# An antibody Fv against a Traorella RDAC family protein

The target, an RDAC family protein from Traorella or possibly one domain of it: MAEINFSHIFDINQLFKKKEIDYSIHLFGGCSSCGAYLICEGETVERKQLEAIMNDYFKEKWLKVHLSDDLSLSVESLLK

The starting heavy-chain and light-chain variable domains: VH: QVQLVQSGAEVKKPGSSVKVSCKASGYTFSLYPINWVRQAPGQGLEWMGEILDLFDAVYYNEKFKAKATITADKSTSTAYMELSSLRSEDTAVYYCARIDHPNSLGLAYWGQGTTVTVSS VL: DIQMTQSPSSLSASVGDRVTITCRASQDVGSLLNWYQQKPGKAPKLLIYYKGYLASGVPSRFSGSGSGTDFTFTISSLQPEDIATYFCQQILSSPWTFGGGTKVEIK

Structure prediction before any mutation:
């Protein structure tokens, strides 16, 4: 299973702040399938825009994320 | 302002149980995990587990999985930790804590602590 | 579990001294290391996160450095209010383990 850790959380939150996107990314339970998710802190942004921004970051880590309607994230590995 | 307020000190006999509460305010309770950390007298800190109401999910440190039961009540914004079959080595201060929001990855908001004393 | 070994367990220093505390992880944790201060009878206070970032309101005399398995916490000029126990914490993998603590006292 592909996995996000708090280094990814830190980097994405810095990226959102730099782009003035009022969202934060969070991790629960130490595994991506247990709880990676966003919290909207202000103005909403289309999920596909958020997903694209995150995937621009994650592609260099060989990961891809999908953002669901409830702001939960699923993660897949691009390796293999 | 984020605030975590815990229930008061408890003195218990071996073999009994105790339920510690942690009432949260100043944020949307369901969106942030509540962590439980213990500190035995004169000792360091041990992470016990966390609960996230959004996913109705609890994740335990395996060391404490048989000892502790972590629950939450969204309607009162309160997390609970029940310690069962108390022994003298369960004597400790128990903290609830929450991570900071996005520029801090550490536990920035702490309850005041609940002292549980187990004595015969 | 990732073991965090902190040294020294205690130290005494004079006001104005440079104080250095080390923390060693049993495996590579990258930069995922925090430092806390705890005064008697109080909850821990987050000082430093992600190896070297200061938490809000924390004086600049506190700093952190290192990566991987070896981390250093420094108080550049010890002040009387810095009497406390200091803990490191890794957050690479659950359970989020803490170091055993370093008690800092003034001579």
């Amino acid at each position: 299973m592909a996995e996000i850790n708090f280094s990814h959380i830190f980097d994405i939150n810095q990226l959102f702040k730099k782009k003035e996107i009022d969202y934060s990314i969070h991790l629960f339970g130490g595994c991506s399938s247990c709880g990676a998710y966003l919290i909207c802190e202000g103005e909403t942004v289309e999920r596909k825009q958020l997903e694209a921004i995150m995937n621009d970051y994650f592609k260099e880590k060989w990961l891809k994320v999908h953002l669901s309607d409830d702001l939960s994230l699923s993660v897949e590995s691009l390796l293999k | 302002q984020v605030q975590l307020v815990q229930s008061g000190a408890e003195v218990k006999k071996p073999g009994s149980s105790v339920k510690v509460s942690c009432k949260a305010s100043g944020y949307t309770f369901s969106l942030y995990p509540i962590n439980w950390v213990r500190q035995a007298p004169g000792q360091g800190l041990e992470w016990m587990g966390e609960i996230l109401d959004l996913f109705d999910a609890v994740y335990y440190n395996e060391k404490f999985k048989a000892k502790a039961t972590i629950t939450a009540d969204k309607s009162t914004s309160t997390a609970y930790m029940e310690l069962s079959s108390l022994r003298s080595e369960d004597t400790a201060v128990y903290y609830c804590a929450r991570i900071d929001h996005p520029n801090s990855l550490g536990l920035a908001y702490w309850g005041q602590g609940t002292t549980v004393t187990v004595s015969s | 579990d990732i073991q965090m070994t902190q040294s020294p367990s205690s130290l005494s220093a004079s006001v104005g001294d440079r104080v250095t505390i080390t923390c060693r992880a049993s495996q590579d944790v990258g930069s995922l290391l925090n430092w806390y201060q705890q005064k008697p009878g109080k909850a821990p206070k987050l000082l430093i996160y992600y190896k070297g970032y200061l938490a809000s309101g924390v004086p600049s005399r506190f700093s952190g450095s290192g990566s991987g398995t070896d981390f250093t916490f420094t108080i550049s000029s010890l002040q009387p209010e810095d009497i406390a126990t200091y803990f490191c914490q890794q957050i690479l993998s659950s359970p989020w383990t803490f170091g055993g603590g370093t008690k800092v006292e003034i001579k």

The site has a helical side, including target F6, I9, F10 and N13, and a strand side, including H26, F28, Y37 and I39, with G29, G30 and C34 in a loop. The light chain mainly meets the helical side, heavy-chain CDR-H1 and CDR-H2 cover the strands, and CDR-H3 reaches both.

All structures and binding outcomes here come from computation, not experiment. Residues are numbered sequentially along each chain, without an antibody numbering scheme. Each variant is built on and compared with the incumbent, the best design so far.

## The light-chain framework and CDR-H2

The first variant changes light-chain Y to V at position 49, and predicted affinity is about the same. This framework tyrosine only grazes target F10, and valine makes no steady contact. Nearby contacts with target F6 and F10 rearrange to little net effect, and the starting design stays the incumbent.

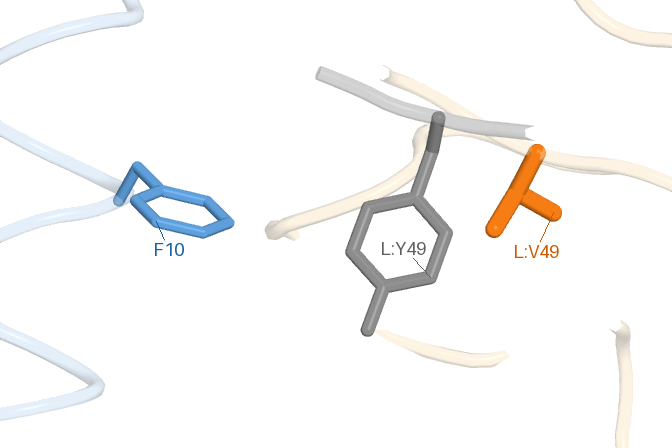
Light-chain Y to V at position 49 beside F10, with the old side chain gray, the new one orange and target residues blue. These views use one predicted model apiece and draw its polar contacts as dashes; a bond that most other predictions lack is treated as absent in the text.

Replacing heavy-chain Y with W at position 59 is expected to hurt. Tryptophan keeps the tyrosine's contacts with target F28 and G29 and adds C34. However, heavy-chain P33 loses target F28, and light-chain I91 and W96 lose target F6. The larger ring may unsettle its neighbors, so tyrosine stays.

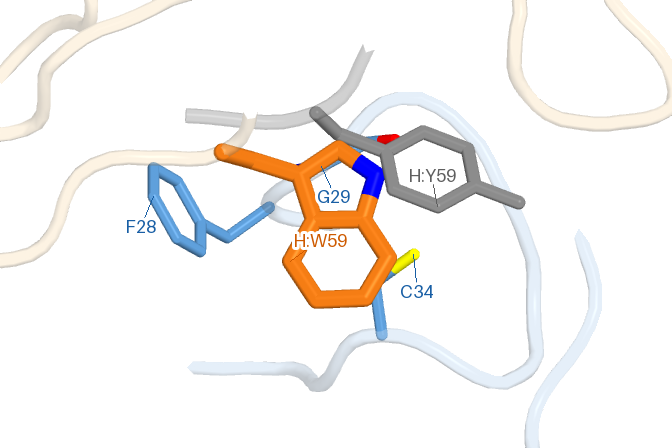
Heavy-chain Y to W at position 59, with target F28, G29 and C34.

With heavy-chain E to M at position 50, predicted affinity is lower. Both side chains lie against target F28, but only glutamate hydrogen-bonds to the backbone of target G29. New contacts elsewhere apparently cannot make up for that bond, and glutamate is retained.

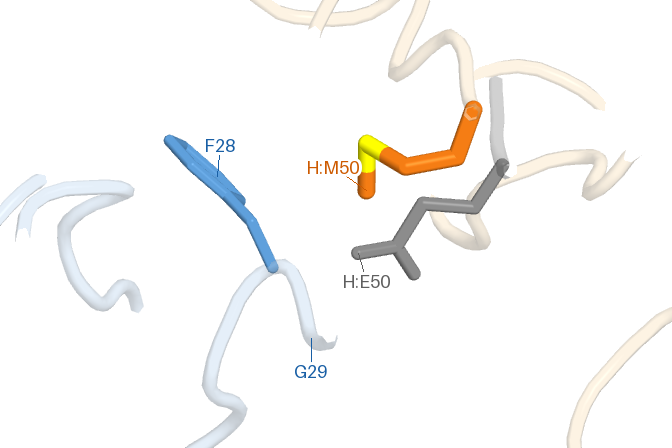
Heavy-chain E to M at position 50, with target F28 and G29.

Heavy-chain F to E at position 55 gives a much lower predicted affinity. Phenylalanine rests on target Y37 and S72, whereas the variant cannot be placed reliably on the target. Trading an aromatic contact for a charge plausibly explains the loss, and the replacement is dropped.

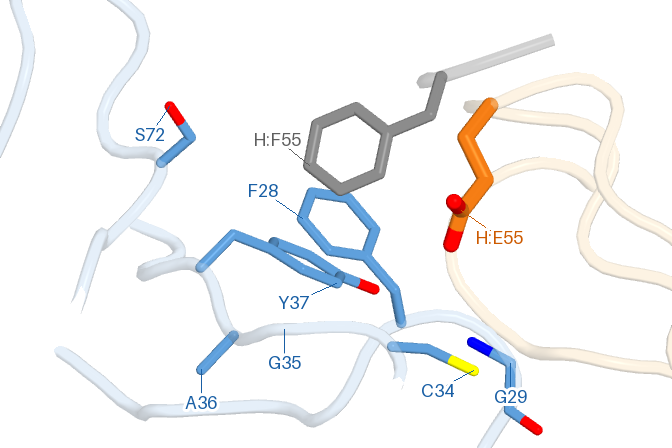
Heavy-chain F to E at position 55, with target residues including Y37 and S72.

Pairing heavy-chain A to L at position 57 with light-chain L to F at position 92 is expected to help. Heavy-chain position 57 contacts target F28 before and after, and light-chain position 92 still just brushes target N5. Leucine may cover the F28 ring more fully, but the contacts do not show which replacement matters. Both enter the incumbent.

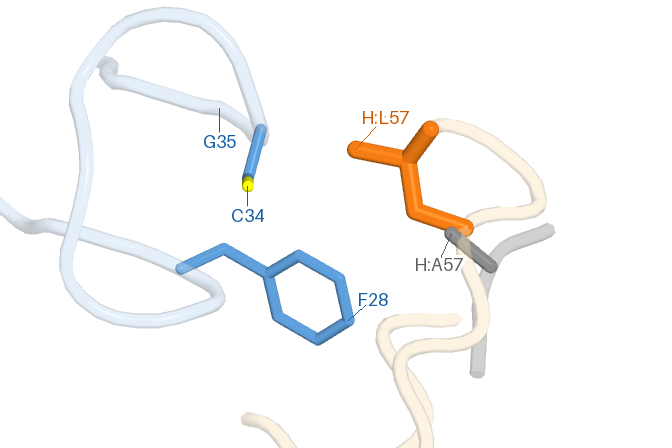
Heavy-chain A to L at position 57, with target F28, C34 and G35.

## CDR-H3 and the helical side

Predicted affinity is higher with heavy-chain I to M at position 99 and light-chain Y to R at position 53. The flexible methionine reaches target F6, where isoleucine had no steady contact, and arginine lies against target F10 as tyrosine did. Heavy-chain H101 also gains contact with target H26 and hydrogen bonds to N13 and the I25 backbone. Neither replacement can take sole credit, and both are carried forward.

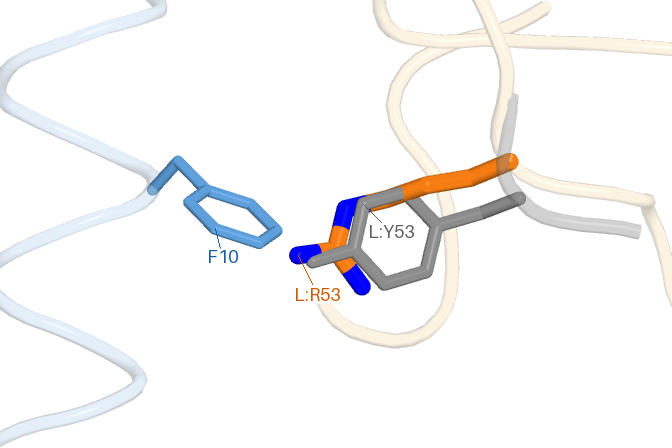
Light-chain Y to R at position 53, with target F10.

Changing heavy-chain H to L at position 101 raises predicted affinity. Leucine gives up the histidine's hydrogen bonds, keeps target H26 and adds target I9. Nonpolar packing seems worth more here than those bonds, perhaps because polar groups pay a price for leaving water. This variant becomes the incumbent.

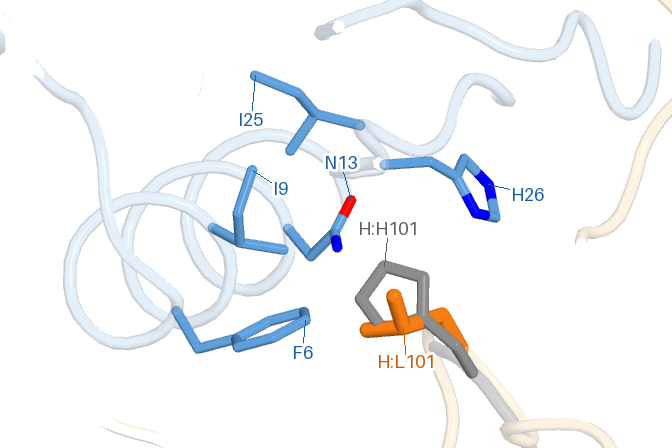
Heavy-chain H to L at position 101, with target I9, N13, I25 and H26.

Light-chain L to M at position 32, together with light-chain Y to D at position 50, is expected to hurt. Methionine keeps target F6 and adds N5, while aspartate loses the tyrosine's hold on target S7 and F10. Losing the ring is a plausible cause, though it is not tested alone. Neither replacement is kept.

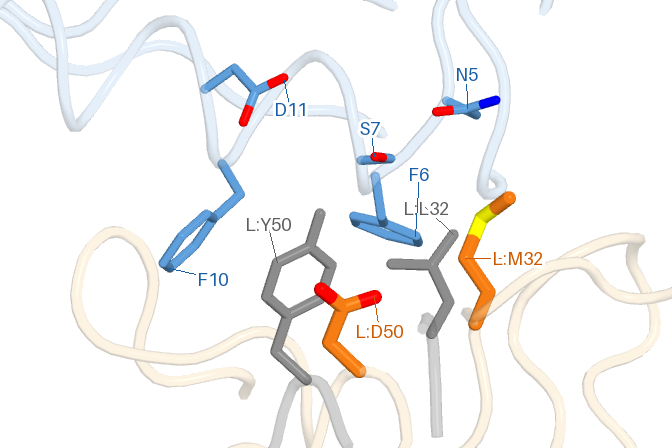
Light-chain L to M at position 32 and Y to D at position 50, with target N5, F6, S7 and F10.

## The heavy-chain loops along the strands

Heavy-chain Y to D at position 32 lowers predicted affinity. Tyrosine spans target H26 and I39, while the short aspartate offers only a hydrogen bond to H26. Broad coverage appears to suit this spot better, and the incumbent stands.

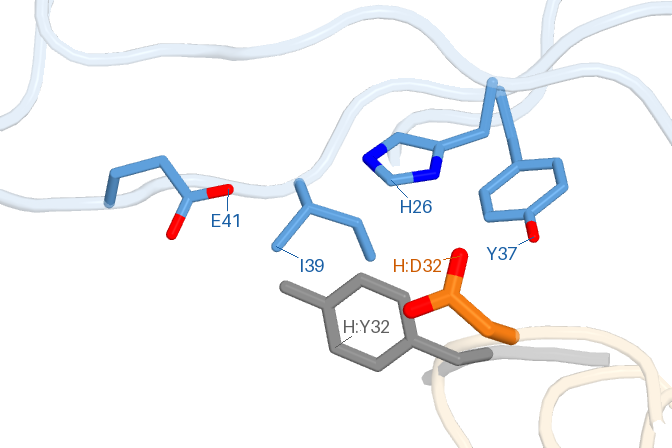
Heavy-chain Y to D at position 32, with target H26, Y37, I39 and E41.

Combining heavy-chain Y to W at position 59 with heavy-chain L to G at position 101 is expected to hurt greatly. Tyrosine by now reaches target C34, a contact tryptophan lacks here. Glycine loses target I9 and scarcely meets H26. Tryptophan was already unfavorable alone, and removing the leucine side chain probably adds to the cost. Both are discarded.

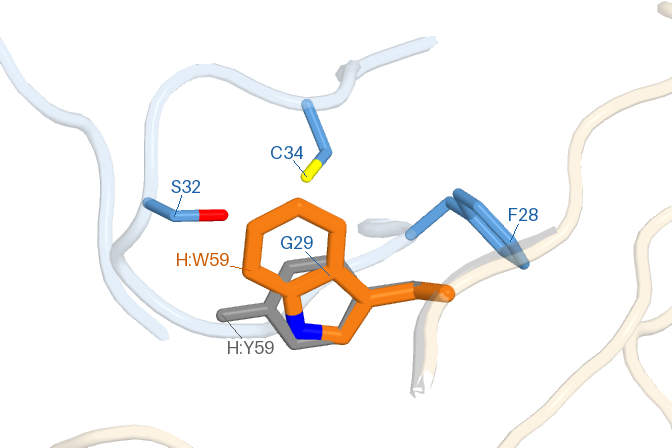
Heavy-chain Y to W at position 59, with target F28, G29, S32 and C34.

Predicted affinity is essentially unchanged by heavy-chain L to H at position 31 plus heavy-chain V to T at position 58. Position 31 still touches target I39 and hydrogen-bonds to target Y37 through its backbone, which needs no particular side chain. Position 58 stays at the fringe of target F28. Heavy-chain Y32 loses target I39, and the incumbent remains.

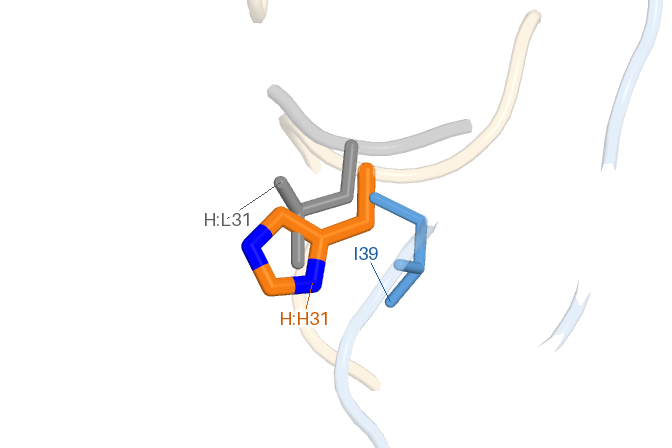
Heavy-chain L to H at position 31, with target I39.

## Around target F6 and F28

Heavy-chain L to K at position 52, with light-chain L to W at position 32, makes predicted affinity far lower. The heavy-chain leucine sits against target F28 and Y37, and the light-chain leucine against target F6. The variant has no dependable modelled pose, so a charge among aromatic rings and excess bulk are only possible explanations. Both leucines stay.

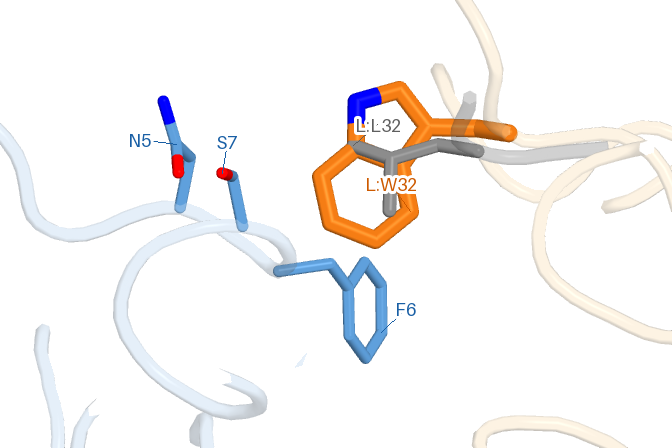
Light-chain L to W at position 32, with target N5, F6 and S7.

Replacing heavy-chain L with E at position 101 is expected to hurt. Packing against target I9 and H26 disappears, and the carboxylate lies near the likewise negative target E41. Repulsion and lost packing probably outweigh a new backbone hydrogen bond from heavy-chain P102 to target N13. Leucine is retained.

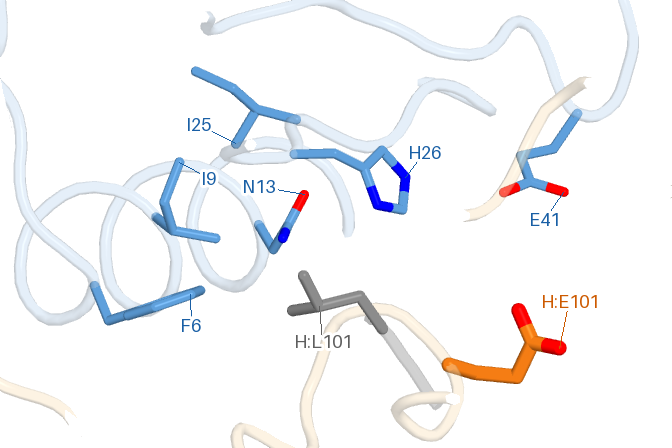
Heavy-chain L to E at position 101, with target I9, H26 and E41.

With heavy-chain I to P at position 51 and light-chain L to V at position 32, predicted affinity falls sharply. Valine keeps target F6 and adds S7, while proline loses isoleucine's faint contact with target F28. Heavy-chain E50 also loses its packing on F28, and heavy-chain L52 and F55 lose target Y37. Proline may distort CDR-H2, though its effect is not isolated. The pair is dropped.

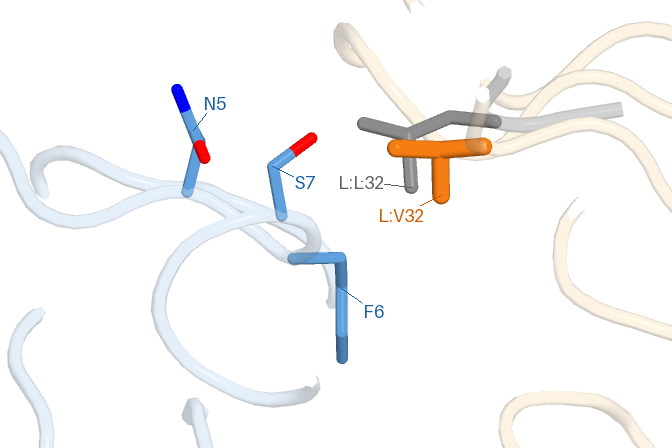
Light-chain L to V at position 32, with target N5, F6 and S7.

Heavy-chain E to W at position 50 alongside light-chain L to Y at position 32 is expected to hurt badly. Tryptophan loses the hydrogen bond to target G29 and only skims F28, while tyrosine trades packing on target F6 for a bond to its backbone. The pose shifts, and heavy-chain P33 and Y59 leave target F28, suggesting the added bulk fits poorly. The incumbent holds.

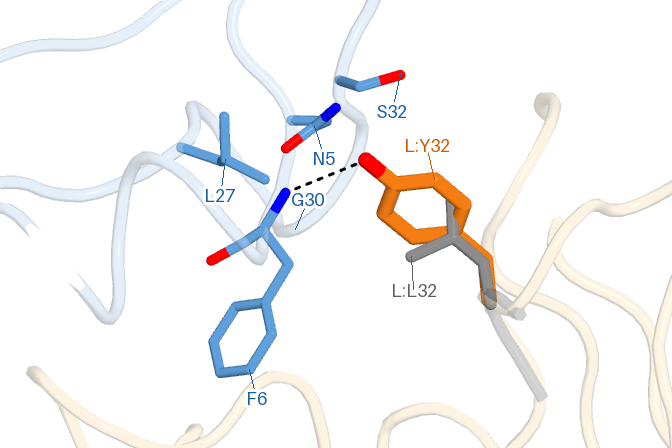
Light-chain L to Y at position 32, with the old binder laid onto the new pose and target residues including F6.

Predicted affinity is much lower for heavy-chain V to A at position 58 with light-chain L to F at position 32. Alanine, like valine, hardly meets target F28, and phenylalanine keeps target F6 while adding S7. These contacts do not explain the drop, and neither replacement is kept.

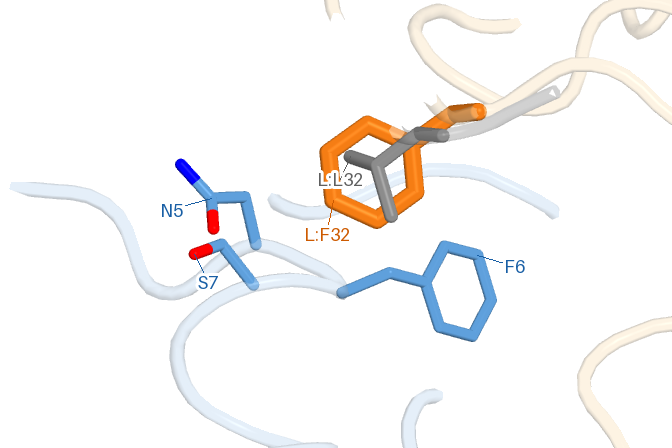
Light-chain L to F at position 32, with target N5, F6 and S7.

## The whole interface

The best design carries heavy-chain L57, M99 and L101 with light-chain R53 and F92. Its predicted affinity is far higher than the starting design's, and its interface is modelled with confidence.

The final sequences: VH: QVQLVQSGAEVKKPGSSVKVSCKASGYTFSLYPINWVRQAPGQGLEWMGEILDLFDLVYYNEKFKAKATITADKSTSTAYMELSSLRSEDTAVYYCARMDLPNSLGLAYWGQGTTVTVSS VL: DIQMTQSPSSLSASVGDRVTITCRASQDVGSLLNWYQQKPGKAPKLLIYYKGRLASGVPSRFSGSGSGTDFTFTISSLQPEDIATYFCQQIFSSPWTFGGGTKVEIK

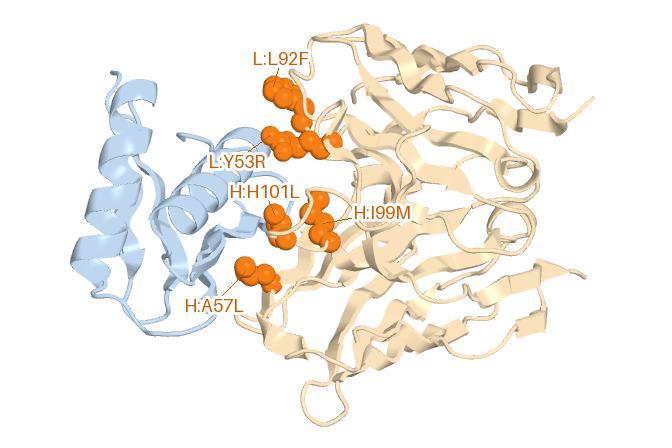
The final complex, with the target pale blue, the binder pale orange and side chains that differ from the start as orange spheres.

On the strand side, the predictions favor nonpolar and aromatic cover for target F28 and Y37, supplied by heavy-chain L52, F55, L57 and Y59. They also favor heavy-chain Y32 across target H26 and I39, and heavy-chain E50 for its hydrogen bond to the target G29 backbone.

Toward the helical side, they favor leucine at heavy-chain position 101, bridging target I9 and H26. Heavy-chain M99 and light-chain L32 meet target F6, and light-chain Y50 covers F10, although these positions were changed only in pairs. Every variant that replaces light-chain L32 has lower predicted affinity, so leucine is the cautious choice.

The predictions argue against acidic side chains at heavy-chain positions 32, 55 and 101, tryptophan at heavy-chain position 59, and giving up heavy-chain E50. An added contact or hydrogen bond is no guarantee of higher predicted affinity, especially when existing packing is lost.